Side-chain edits in a nanobody designed against a LytTR family DNA-binding domain

Target, a LytTR family DNA-binding domain-containing protein from Erythrobacteraceae: MSPVRGDDTVRPKAAKLIYRLRTAIGSDLIALEMEDHYVRAHTVLGSELVLMRMRDAVAELDSLEGEQVHRSWWVARDSVTGVKRDGRNVRLQLEGGLEAPVARARLAELKQAGWL

Starting nanobody: DVQLVESGGGSVQAGGSLRLSCAASGRTSSLGIVAWFRQAPGKEREFVVAIWLDDGSTSYADSVKGRFTISVDNAKDTVYLQMNSLKPEDTAVYYCAADEGYYITLSGIDYWGLGTQVTVSS

Co-folded model of the target and the binder:
């Protein structure tokens, strides 16, 4: 994905999101969920609210395989445990009992990429 | 490190205006986000407004939209919160917060000021 061979040491001074999460919830990321003005980071051990823009959160996850499946949800590929369909309403079932909606505009692309 | 000092608080009648300042010092060129939070007695600290310093985008709490405006003076390393049409429910200690990235973790390492009191009487 990132073709720049150059050292990532040129990235901004800010720490990556994963390194900024509390130790108590670990770094095994399941999903990001937009909640009002916050992004909720879900891990296998818990969750934490972060004041940030979703686009910045997603950009910091460029080394992790995942997709923004909905305007309010980014999902790690390895966290998906199943797919639930109710007509055109599709939801990904995730670790920890979470479910993320899939935007209708994303269905064809995600199916072709093997998510669905 | 970065230090943040709030000023401009005070008492005002409902319908009045105040302008808060958050003066930053230290390694201020590395800041990516500045935000205001407030805390009324007996309540949890709540989000008021944020500005992302890379593109100037802002996010306002619904309760203050249209009444409050955040702005930045880069020459003075100062962020302002213009508060118009003040209501008694705006009474709180207002805190400035900042981070070198583009996010503030409520449980992580952030820069916070000590707060400035705003009191709005009816």

The starting site centred on a target strand and the loop after it, around Val50, Leu51 and Met52, flanked by the target's Arg20, Arg53 and Arg55. The binder's CDR3 lay along the strand, while CDR2 faced Arg53 and Arg55. Residues are numbered sequentially along each chain, not by an antibody scheme. All structures and effects on binding were computed predictions, not measurements.

Variant D54R+Y103H gave a predicted loss of affinity relative to the starting design, the initial working design. The binder's Asp54 had formed a salt bridge with target Arg53, and its Tyr103 had packed against target Leu17, Arg20, Val50 and Met52. The variant could not be placed reliably. Charge repulsion or a smaller ring could have been responsible.

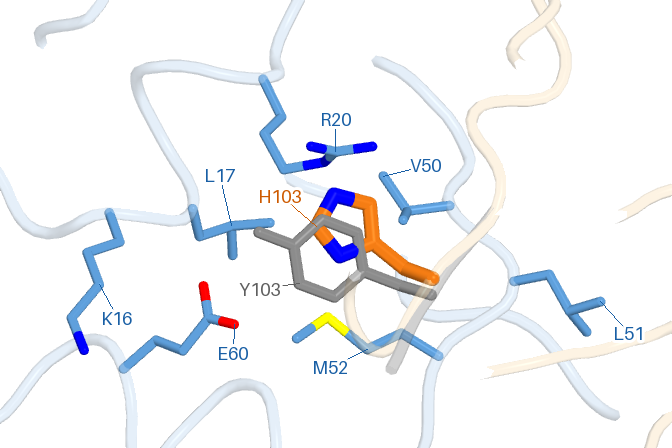
Y103H near target Leu17, Arg20, Val50 and Met52, with the old side chain gray, the new one orange and target residues blue. In every panel, a dashed line is a polar contact in that particular model; some don't hold up in repeat predictions, and the text doesn't count them.

The D55S variant was set against the working design, and its predicted binding was inferior. The binder's Asp55 had paired with both Arg53 and Arg55 of the target. With serine the binding geometry became uncertain, suggesting that a small polar group could not replace the negative charge.

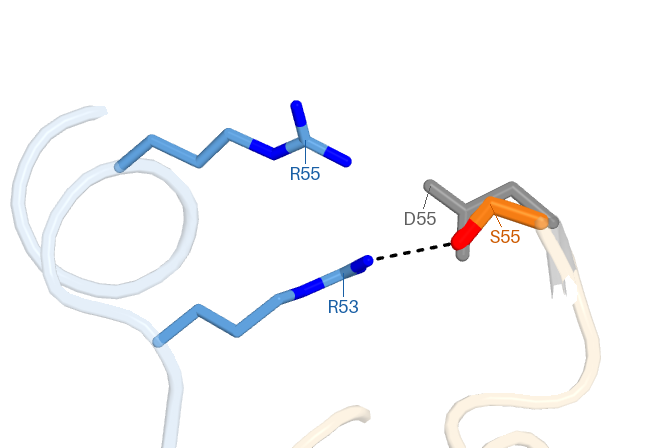
D55S beside target Arg53 and Arg55.

For A35D+S57R, the verdict was a large predicted loss. The binder's Ala35 had grazed target Leu51, and its Ser57 had hydrogen-bonded to target Arg53. No dependable pose emerged. Either an acid beside a leucine or an arginine among arginines could have been costly.

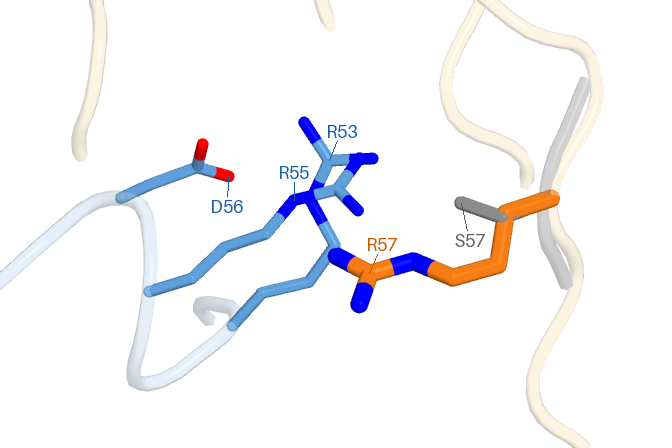
S57R laid onto the earlier design's pose, with target Arg53, Arg55 and Asp56.

Introducing D54W+T105I raised predicted affinity greatly. Binder position 54 exchanged its salt bridge for tryptophan packing against target Thr9, Val10, Arg11, Pro12 and Arg53. Where Thr105 had packed only on target Val50, isoleucine also reached Leu17, Arg20 and Glu48. The pose shifted, bringing binder Phe37 against target Tyr38 and binder Tyr102 against target Arg11 and Met52. Greater burial of nonpolar surface probably helped, though neither edit could be credited alone. This variant became the working design.

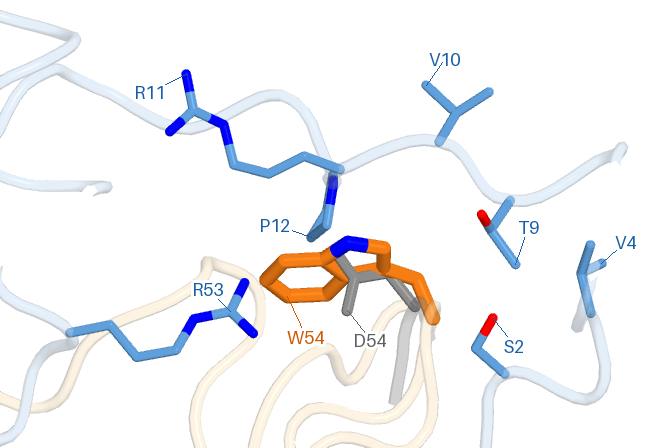
D54W with target Thr9, Val10, Arg11, Pro12 and Arg53, the old binder laid onto the new pose.

The E100V+G101L variant was predicted to engage the target about as strongly as the working design, which was retained. The binder's Glu100 had only brushed target Pro12, and valine made no lasting contact. Leucine at 101 turned glycine's marginal contacts into packing on target Ala14 and Arg20, without net benefit.

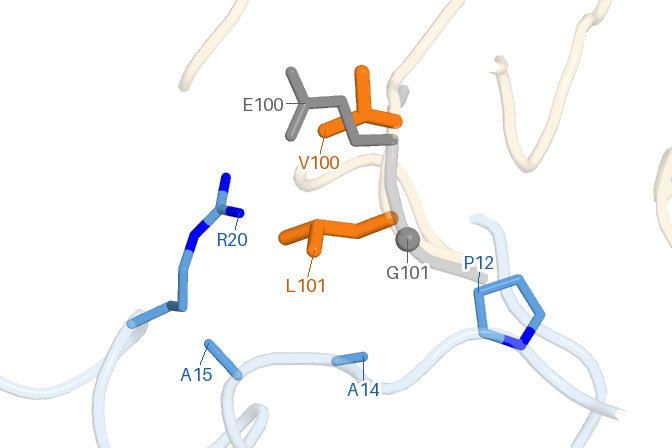
G101L and E100V near target Pro12, Ala14 and Arg20.

G32S+I33V yielded a binder expected to grip the target far less firmly. In CDR1, Gly32 had lain at the edge of target Pro12, and Ile33 had packed on target Leu51. The variant's placement was uncertain. Serine may have crowded or strained the loop, or valine may have covered Leu51 less well.

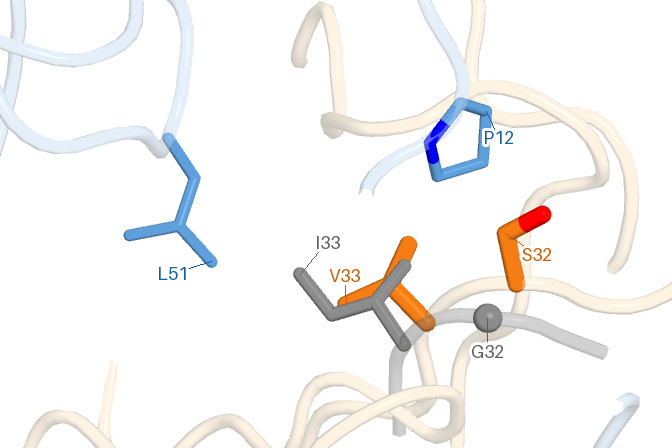
I33V and G32S with target Pro12 and Leu51.

Variant D99N+S107L gave a large predicted loss. The binder's Asp99 had formed a salt bridge with target Arg20, which neutral asparagine scarcely reached. Ser107 had hydrogen-bonded to target Glu48, whereas leucine packed against that residue and bonded through its backbone. Losing the charge pair was a plausible cause, but so was placing a hydrophobic group beside an acid.

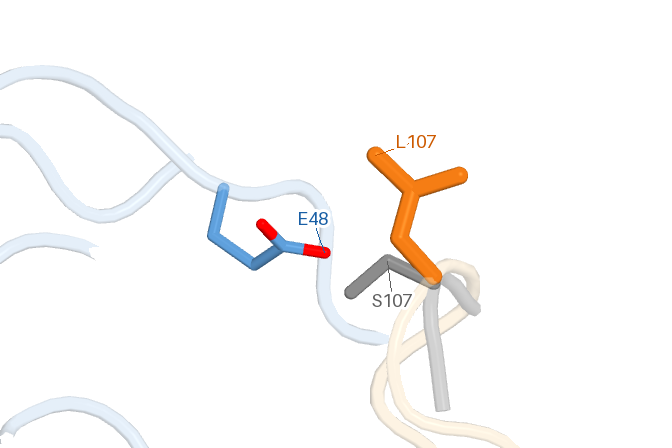
S107L beside target Glu48.

Against the working design, W54M+I105Y showed inferior predicted binding. Methionine at binder position 54 kept none of tryptophan's contacts steadily. Tyrosine at 105 gained target Ala24 but lost Leu17. The pose moved, separating binder Tyr102 from target Arg11 and breaking a backbone hydrogen bond between binder Leu106 and target Leu49. The bulkier ring may have displaced CDR3, although its effect was not isolated.

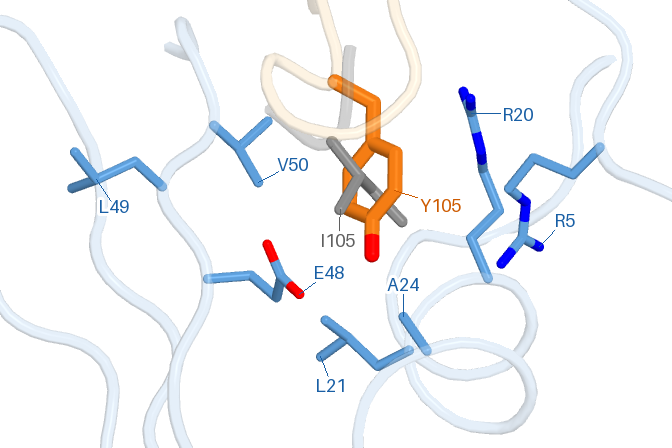
I105Y among target Arg20, Ala24, Glu48 and Val50.

The verdict on G32S+L106F was a large computed loss. Besides its backbone bond, the binder's Leu106 had packed on target Tyr38 and Leu49, and Gly32 had been close to target Pro12. No reliable complex was obtained. Both variants containing G32S fared badly, which cast suspicion on serine, but phenylalanine may also have been too large.

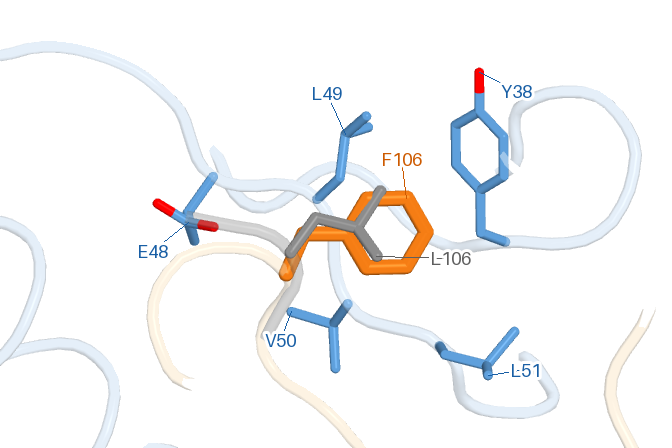
L106F near target Tyr38, Leu49 and Leu51.

Introducing Y103L lowered predicted affinity sharply. Leucine preserved the binder's packing on target Leu17, Arg20, Val50 and Met52, but lost tyrosine's hydrogen bonds to Arg20 and the Ala15 backbone. Binder residues Trp54, Tyr102 and Ile105 each lost a contact too, while Ser107 gained a backbone bond to target Glu48. This single edit suggested that the site needed tyrosine's shape and hydrogen bonding as well as hydrophobic bulk.

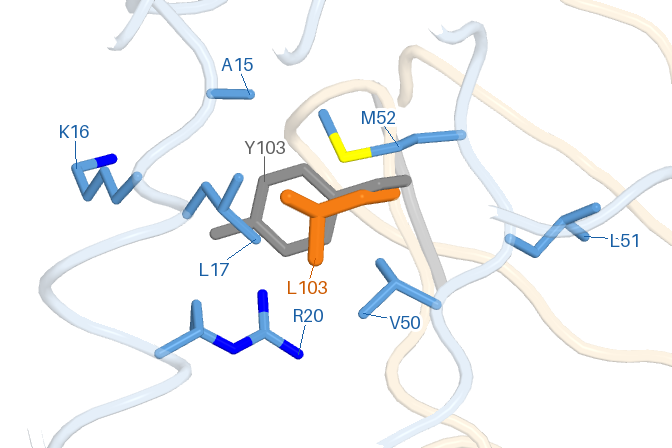
Y103L among target Ala15, Leu17, Arg20, Val50 and Met52.

The G101A variant was predicted to engage the target more strongly than the working design, and replaced it. Glycine had lightly touched target Pro12 and Ala14, and alanine lightly touched Ala14 and Arg20, while binder Phe37 lost its packing on target Tyr38. These contacts did not explain the gain. Alanine may have stiffened CDR3, although leucine, tried alongside E100V, had brought no improvement.

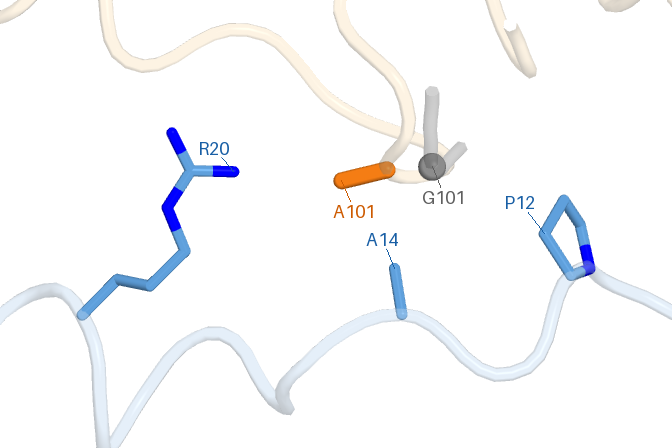
G101A near target Pro12, Ala14 and Arg20.

S57E+L106P yielded a binder expected to grip more firmly, and both edits entered the working design. Glutamate at binder position 57 replaced one hydrogen bond with salt bridges to target Arg53 and Arg55. Proline at 106, lacking an amide hydrogen, gave up the backbone bond to target Leu49 and most of leucine's packing. Binder Trp54 gained target Asp56, and binder Tyr102 gained target Ala57 and Glu60. Charge pairing was the more evident explanation, but proline could have helped shape the loop.

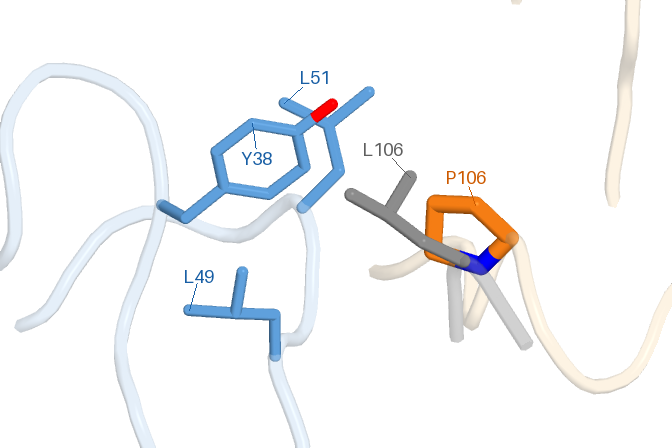
L106P beside target Tyr38, Leu49 and Leu51.

Variant W54D+Y102N gave predicted parity and was not kept. Aspartate at binder position 54 traded tryptophan's broad packing for the original salt bridge to target Arg53. The binder's Tyr102 had spanned target Arg11, Met52, Asp56, Ala57 and Glu60, whereas asparagine packed on and hydrogen-bonded to Asp56 alone. The pose shifted, and binder Val72 and Asp77 lost contact with target Met1. The new polar contacts may have compensated, so neither aromatic residue appeared indispensable.

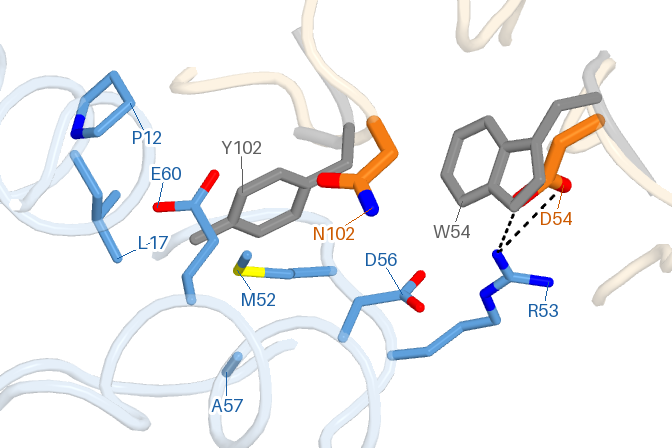
Y102N and W54D with target Pro12, Met52, Arg53, Asp56 and Glu60.

The predicted binding of Y102N+G108N was indistinguishable from that of the working design, which stayed unchanged. Binder Asn102 again kept only target Asp56, and Asn108 grazed target Arg20, where glycine had made no stable contact. Binder Trp54 lost target Thr9, Arg53 and Asp56. The contacts did not explain why this smaller footprint cost so little.

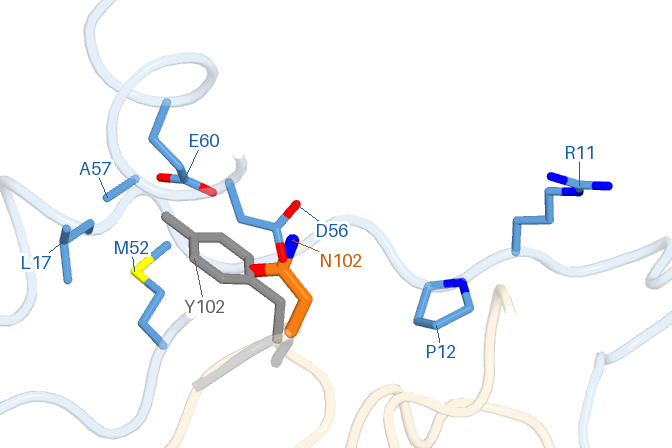
Y102N near target Arg11, Met52, Asp56, Ala57 and Glu60.

For Y102G, the verdict was a predicted loss. Glycine gave up all of tyrosine's contacts and only skimmed target Leu51. The pose changed, and binder Trp54 came away from target Thr9, Val10 and Arg11. Since asparagine had been tolerated, this position probably needed some side chain to reach target Asp56 or restrain the loop.

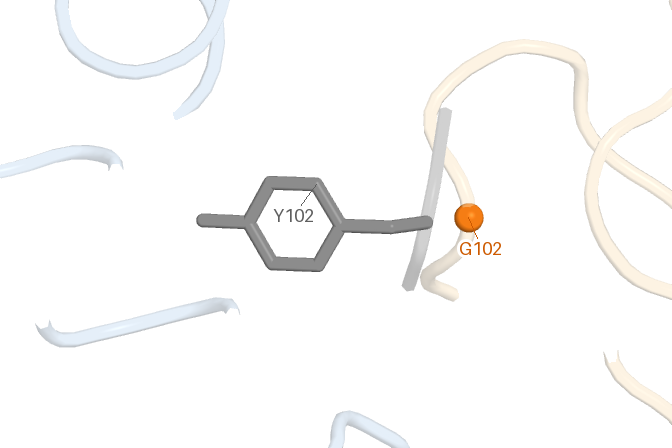
Y102G, with the old binder laid onto the new pose and no target residue close enough to draw.

The modelled affinity fell steeply on introducing E57A+Y103I. Alanine removed the binder's second acid facing target Arg53 and Arg55, and isoleucine removed the ring and hydroxyl of Tyr103. The complex could not be modelled with confidence. The result agreed with Y103L, but the lost salt bridges may have contributed.

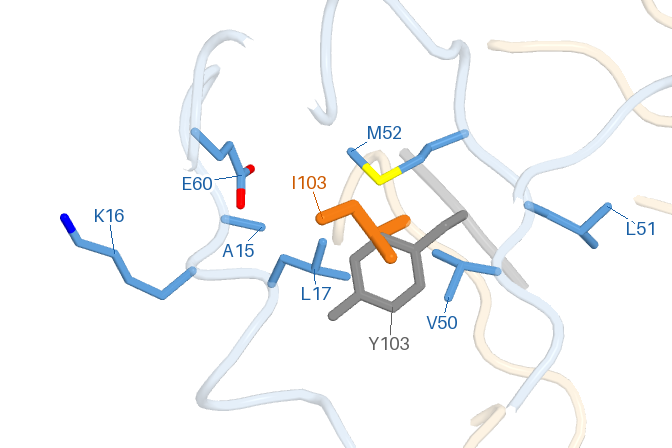
Y103I among target Ala15, Leu17, Val50 and Met52.

The best design overall carried D54W+S57E+G101A+T105I+L106P. It had a confidently modelled interface and was predicted to bind far better than the start.

Final nanobody: DVQLVESGGGSVQAGGSLRLSCAASGRTSSLGIVAWFRQAPGKEREFVVAIWLWDGETSYADSVKGRFTISVDNAKDTVYLQMNSLKPEDTAVYYCAADEAYYIIPSGIDYWGLGTQVTVSS

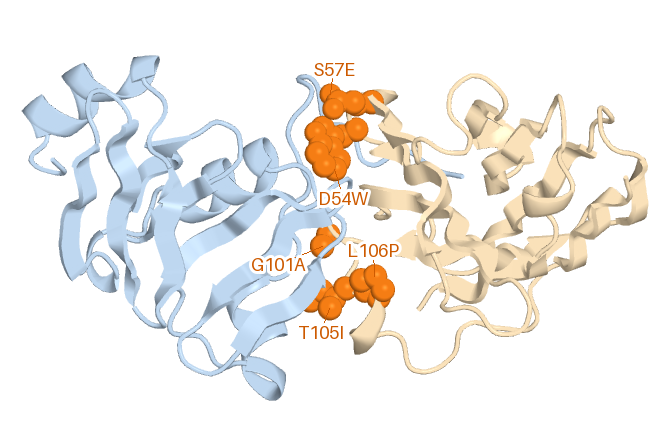
The final complex, with the target pale blue, the binder pale orange and side chains that differ from the start as orange spheres.

For this target, the predictions favored acidic binder residues opposite its arginines: Asp55 and Glu57 against Arg53 and Arg55, and probably Asp99 against Arg20. They favored tyrosine at binder position 103, combining hydrogen bonds with packing on target Leu17, Arg20, Val50 and Met52. Binder Ile33, Phe37, Phe47 and Ile104 covered target Leu51, and several CDR and framework residues surrounded target Met1, though these contacts were not tested individually. Trp54 and Ile105 were favored as a pair, as were Glu57 and Pro106, and alanine was preferred to glycine at 101. Position 54 also accepted aspartate alongside Asn102, and position 102 accepted tyrosine or asparagine.

The predictions argued most directly against serine at binder position 55, leucine at 103 and glycine at 102. On the weaker evidence of paired edits, they also disfavored arginine at 54 or 57, other replacements for Tyr103, larger rings at 105 or 106, and serine at 32.